Student: The target is a globin domain-containing protein from Trichinellida: MSILKEHLEKIPINATNGGLFYKTFFTVAPPEYSKFFGMDKINPADVPGMTKFQLLGQDFLKQINKFVDCASNEDAFKKEIQQFVTNHKNYNVGPSELEKAEPAFMTFLESMTGVTPEQKTAWHGFFTKFMQAVTAC

The starting design is a 67-residue minibinder: SPPPVKNPYLGWLLVKFRETIKEHLANGEPVDDQLIEEFMEEKGVEDPEEKEEFREEVRRYFGDKLQ

Where do they meet?

Tutor: The site is largely helical. It includes the target's aromatic F36 and F37, a stretch carrying K52, L55, L56 and D59, and N87 and H88, which lead into a loop holding N90, Y91, N92 and V93. The binder faces it with its N-terminal loop, first helix and part of its third helix. All structures and binding changes here are computed, not measured. Each mutant is compared with the reference, the best design so far.

Student: What about K to R at position 16 with F to I at position 62? The binder's K16 makes a salt bridge with the target's D59, and F62 rests against the target's Y91.

Tutor: Predicted binding is greatly reduced, and the model cannot place the binder with confidence. Arginine keeps the charge but changes its geometry, while isoleucine removes an aromatic ring. Either could be responsible.

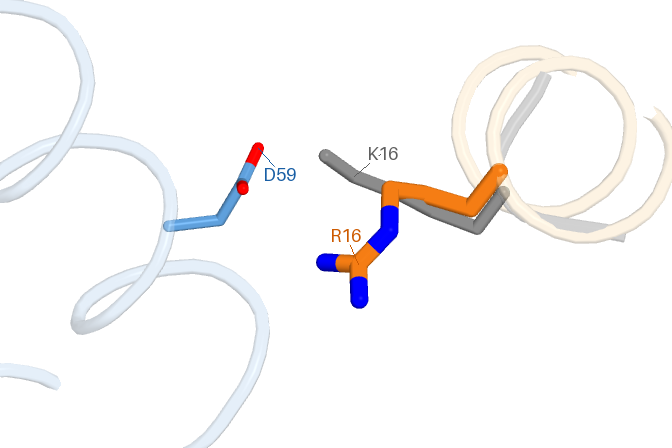
K to R at position 16 near the target's D59, overlaid on the reference pose, with the old side chain gray, the new one orange and target residues blue. Only one of the repeated predictions is pictured each time, with dashes for its possible hydrogen bonds; the text goes by what most predictions agree on, which may be fewer bonds.

Student: And G to E at position 11? That glycine, in the first helix, only grazes the target's Y91 and V93.

Tutor: This mutant has reduced predicted binding and no reliable pose. Glycine may leave room for the helix to approach the target, whereas glutamate pushes bulk and charge toward largely nonpolar neighbours.

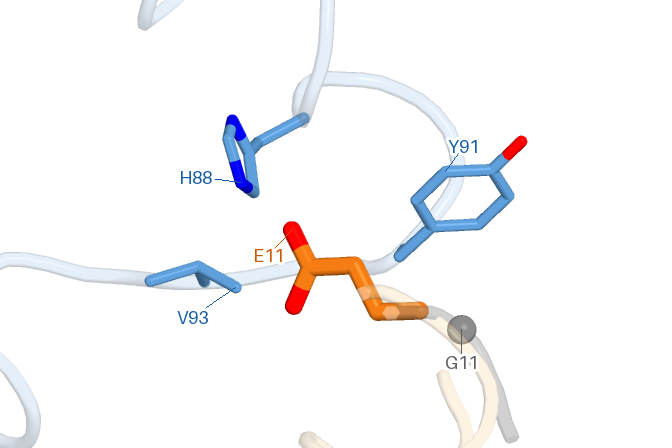
G to E at position 11, with the target's H88, Y91 and V93.

Student: Suppose we combine G to R at position 11 with N to P at position 7, where the loop asparagine lies against the target's F36.

Tutor: Predicted binding is sharply reduced, again without a trustworthy pose. Crowding at position 11 would fit both arginine and glutamate, but proline could also distort the approach to the first helix.

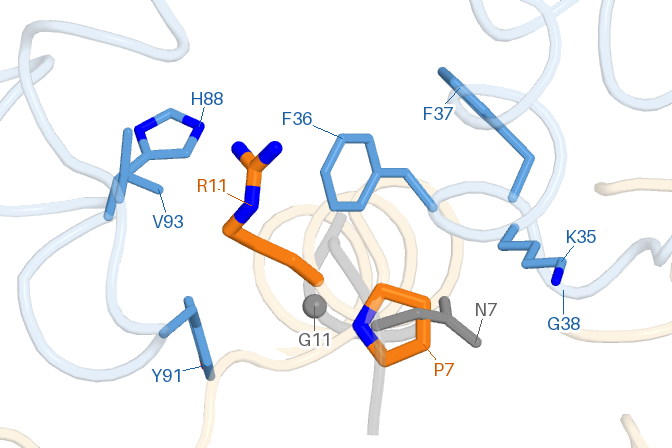
N to P at position 7 and G to R at position 11, with the target's K35 to G38, H88, Y91 and V93.

Student: What does Y to H at position 61 do? This third-helix tyrosine hydrogen-bonds to the backbone of the target's N90 and packs against its Y91.

Tutor: It improves predicted binding, so H61 enters the reference. Histidine keeps the Y91 contact but drops the hydrogen bond. The smaller ring may sit more comfortably by the target's loop, though the contacts don't explain the gain.

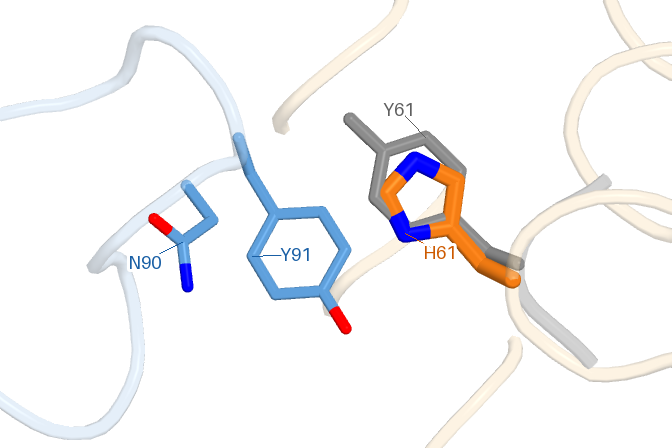
Y to H at position 61, with the target's N90 and Y91.

Student: The binder's L14 also leans on the target's Y91. How does L to A at position 14 fare?

Tutor: Predicted binding is much reduced, and the binder's placement becomes uncertain. Alanine probably cannot reach far enough to cover the tyrosine ring. Leucine may also help hold the binder's own helices together.

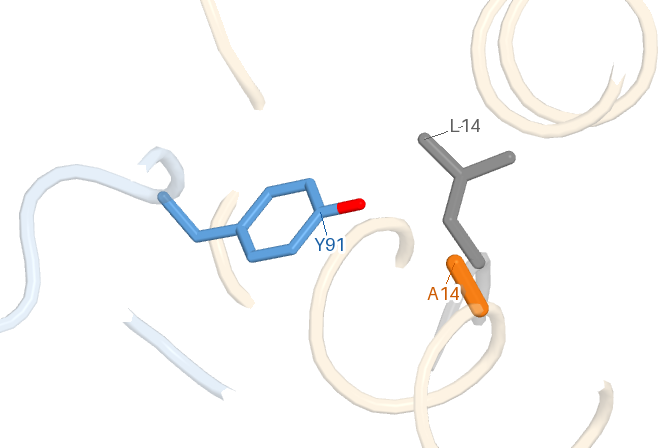
L to A at position 14, with the target's Y91.

Student: What about K to R at position 6, a loop residue that just brushes the target's N92?

Tutor: Predicted binding is reduced. Arginine is equally distant from making a firm contact, although the binder's V5 gains packing against N92. Nothing in these contacts accounts for the decline.

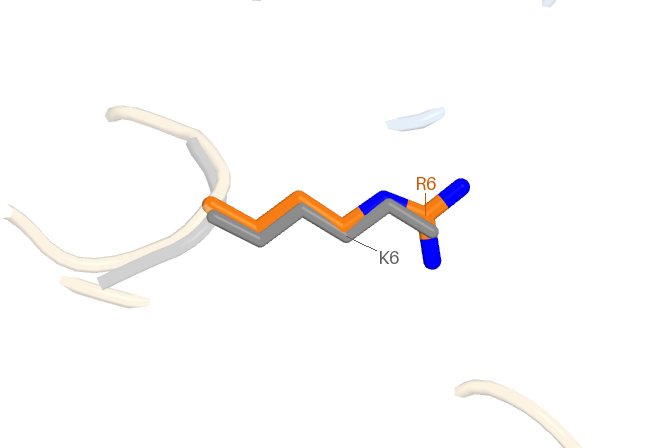
K to R at position 6, with no target residue near enough to draw.

Student: And G to Q at position 44? That loop glycine hardly meets the target's T51 and K52.

Tutor: The result is reduced predicted binding. Glutamine settles against T51, but the binder's N7 moves from the target's F36 to F37, P8 also reaches F37, and Y9 loses its backbone hydrogen bond with F36. The added side chain seems to nudge the binder out of position, costing more than it gains.

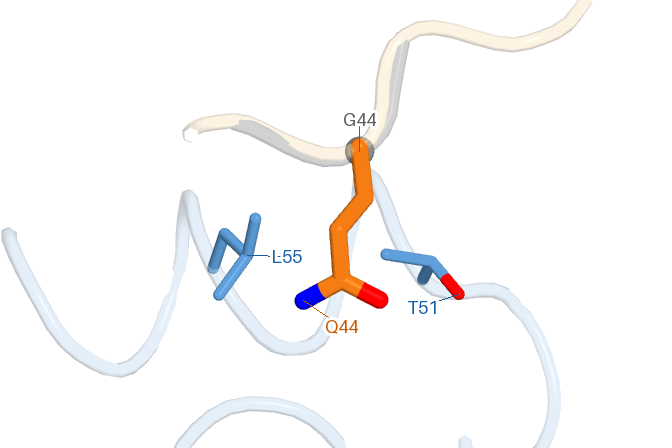
G to Q at position 44 near the target's T51 and L55, with the reference binder overlaid on the new pose.

Student: What happens with V to P at position 5? In the reference, this loop valine touches the target's Y91, and its backbone hydrogen-bonds to N92.

Tutor: Predicted binding is greatly improved, and P5 joins H61 in the reference. Proline keeps the hydrogen bond and packs against both Y91 and N92. Its ring restricts the backbone, so it plausibly holds the loop in a shape that already suits the target.

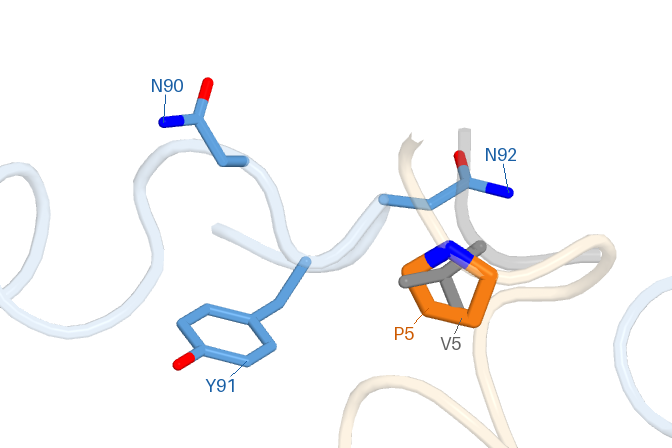
V to P at position 5, with the target's N90, Y91 and N92.

Student: Next door, the binder's P4 has only glancing contact with the target's N90 and N92. What about P to L at position 4?

Tutor: That strongly reduces predicted binding and leaves no dependable pose. Leucine may loosen the loop or crowd the target. A residue can evidently matter to the model while making little direct contact.

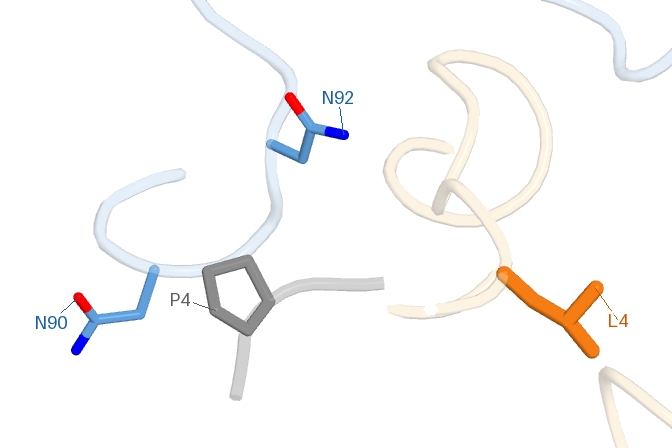
P to L at position 4, overlaid on the reference pose, with the target's N90 and N92.

Student: Consider P to I at position 8 with R to F at position 18. P8 now sits against the target's F36, V93 and E97, while R18 packs on its N87 and hydrogen-bonds to that residue's backbone.

Tutor: Predicted binding is heavily reduced. Isoleucine keeps proline's contacts, adds F37 and forms a backbone hydrogen bond with F36, while the binder's Y9 loses its own. Phenylalanine makes no lasting target contact, and its side chain cannot donate arginine's hydrogen bond. Either the lost N87 anchor or the rearrangement around F36 could be the cost.

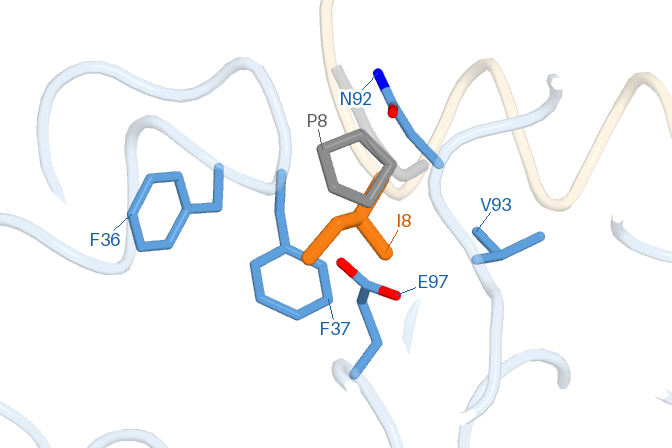
P to I at position 8, with the target's F36, F37, N92, V93 and E97.

Student: How about F to Y at position 62, where the phenylalanine lies against the target's Y91?

Tutor: Predicted binding is reduced. Tyrosine retains the packing and adds a hydrogen bond to Y91, but the binder's P8 loses touch with the target's V93. Accommodating the hydroxyl may shift the interface, so an extra hydrogen bond need not pay.

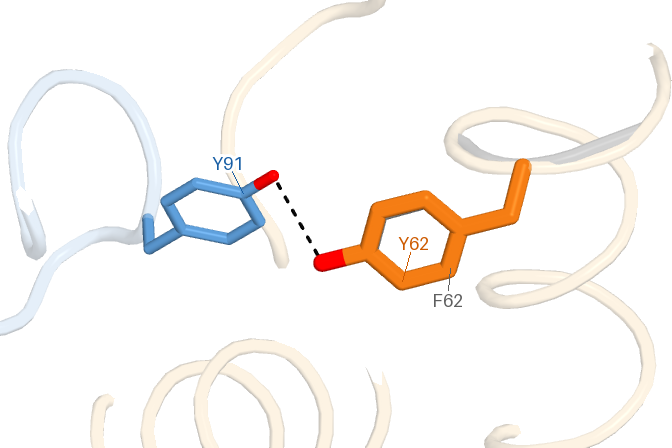
F to Y at position 62, with the target's Y91.

Student: Now take R to Y at position 18 with G to A at position 44. R18 holds the target's N87, and G44 skims its T51 and K52.

Tutor: Together they greatly reduce predicted binding. Tyrosine leaves N87 and scarcely reaches the target's Y91. Alanine contacts T51, and the binder's Y9 loses its backbone bond to the target's F36, as happened with glutamine. Both replacements are plausible causes.

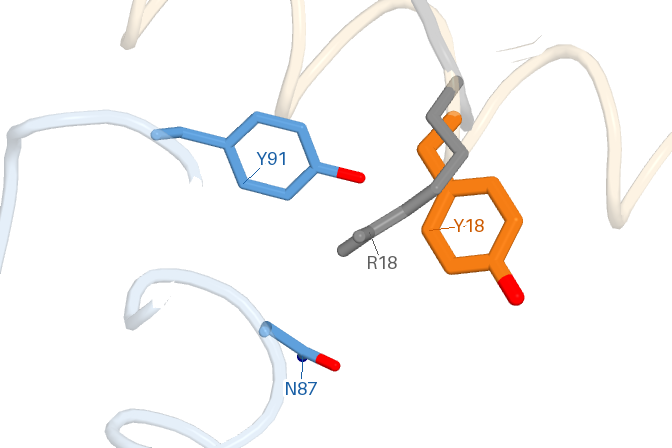
R to Y at position 18, with the target's N87 and Y91.

Student: What about Y to F at position 9 with G to D at position 44? Besides that backbone bond, Y9 packs against the target's F37, K52 and L56, while G44 lies loosely by T51 and K52.

Tutor: Predicted binding is markedly reduced. Phenylalanine keeps K52 and L56 but loses F37 and the F36 bond, and aspartate contacts T51. The binder's N7 and P8 shift toward F37, with P8 leaving the target's V93 and E97. This resembles the shift with glutamine at position 44, so we can't simply blame the missing hydroxyl.

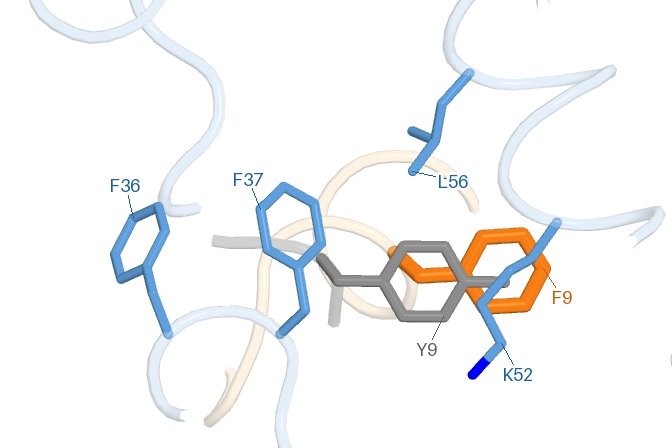
Y to F at position 9, with the target's F36, F37, K52 and L56.

Student: And W to K at position 12 with G to Y at position 44? The tryptophan covers the target's L55, L56 and D59 and hydrogen-bonds to D59. The glycine is still barely in contact.

Tutor: Predicted binding is far reduced, with no convincing pose. Lysine could in principle pair with D59, but offers the leucines no broad ring. Tyrosine also adds bulk where smaller side chains accompanied a shift. Their effects can't be separated.

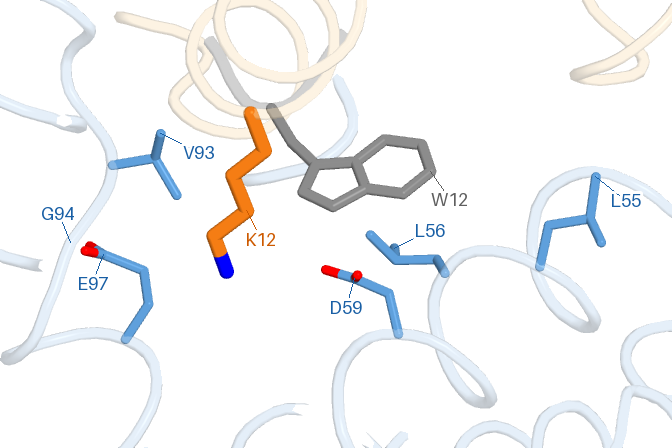
W to K at position 12, overlaid on the reference pose, with the target's L55, L56, D59, V93, G94 and E97.

Student: What about W to Y at position 12 with V to I at position 15? W12 has those same contacts, and V15 nestles against the target's H88 and Y91.

Tutor: Predicted binding is improved, and both replacements pass into the reference. Tyrosine gives up L55 but keeps L56 and D59, including the hydrogen bond. Isoleucine keeps valine's partners, while the binder's R18 stops packing against the target's N87. Tyrosine may fit more neatly, or isoleucine's extra carbon may fill space, but neither can be credited alone.

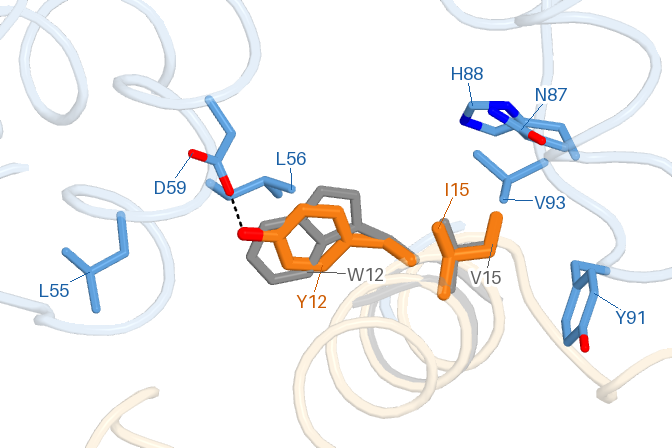
W to Y at position 12 and V to I at position 15, with the target's L55, L56, D59, N87, H88, Y91 and V93.

Student: How does Y to W at position 9 fare by itself? Y9 still touches the target's F37, K52 and L56 and bonds to the backbone of F36.

Tutor: It brings a large reduction in predicted binding. Tryptophan keeps K52 and L56 and gains L55, but loses F37 and the F36 bond. The binder's N7 and P8 slide toward F37, and Y12 gains L55 while losing its hydrogen bond to D59. The larger ring probably displaces the helix.

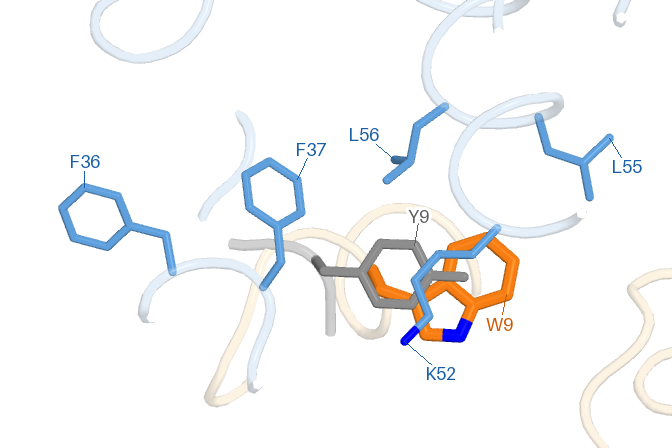
Y to W at position 9, with the target's F36, F37, K52, L55 and L56.

Student: And K to M at position 6, where the lysine only skirts the target's N92?

Tutor: Predicted binding is reduced. Methionine also hardly touches N92, and the target's V93 trades contact with the binder's P8 for I15. Lost charge cannot explain both replacements here, since arginine kept it. The preference for lysine remains unexplained.

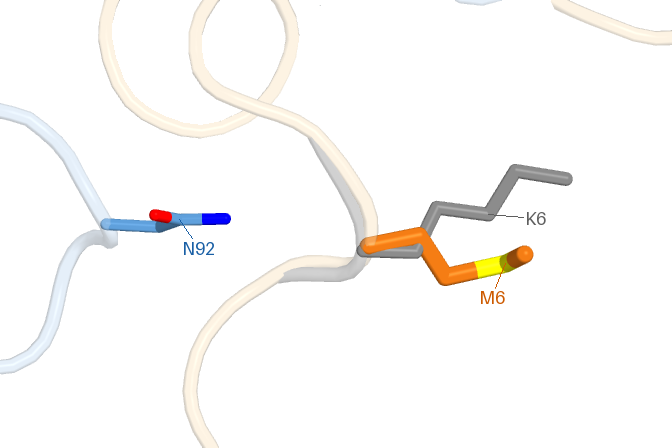
K to M at position 6, with the target's N92.

Student: Which design comes out best overall?

Tutor: The one carrying P5, Y12, I15 and H61. Its predicted binding is greatly improved over the start, and its interface is confidently modelled: SPPPPKNPYLGYLLIKFRETIKEHLANGEPVDDQLIEEFMEEKGVEDPEEKEEFREEVRRHFGDKLQ

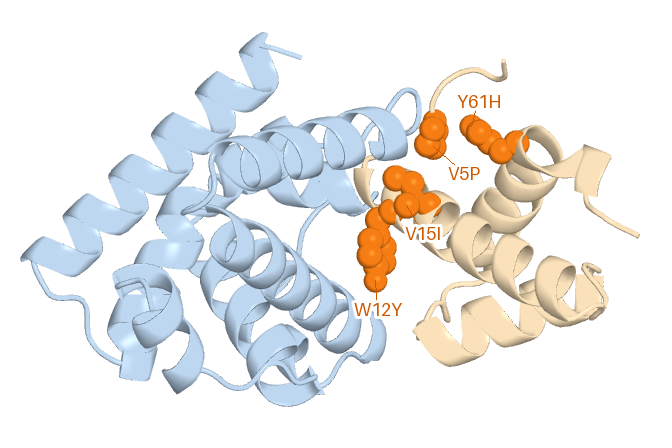
The whole final complex, with the target pale blue, the binder pale orange and side chains that differ from the start as orange spheres.

Student: So what does this target want from a binder?

Tutor: The predictions favor close packing around the target's Y91, supplied by the binder's P5, L14, I15 and H61, with prolines at positions 4 and 5 likely steadying the loop. Across the site, they favor N7 and P8 against the target's F36, and tyrosine at position 9, fitting among F37, K52 and L56 while its backbone bonds to F36. Position 12 suits an aromatic hydrogen-bond donor that reaches L56 and D59. The best design also keeps the binder's K16 paired with D59, E50 paired with K52, and R18 bonded to the backbone of N87.

They favor keeping glycine at positions 11 and 44, lysine at 6 and phenylalanine at 62. Avoid shrinking L14, enlarging Y9 or trading R18 for an aromatic, though that last warning rests on paired replacements. Above all, be wary of new contacts that displace the first helix: every mutant seen to lose the backbone bond between Y9 and the target's F36 has reduced predicted binding.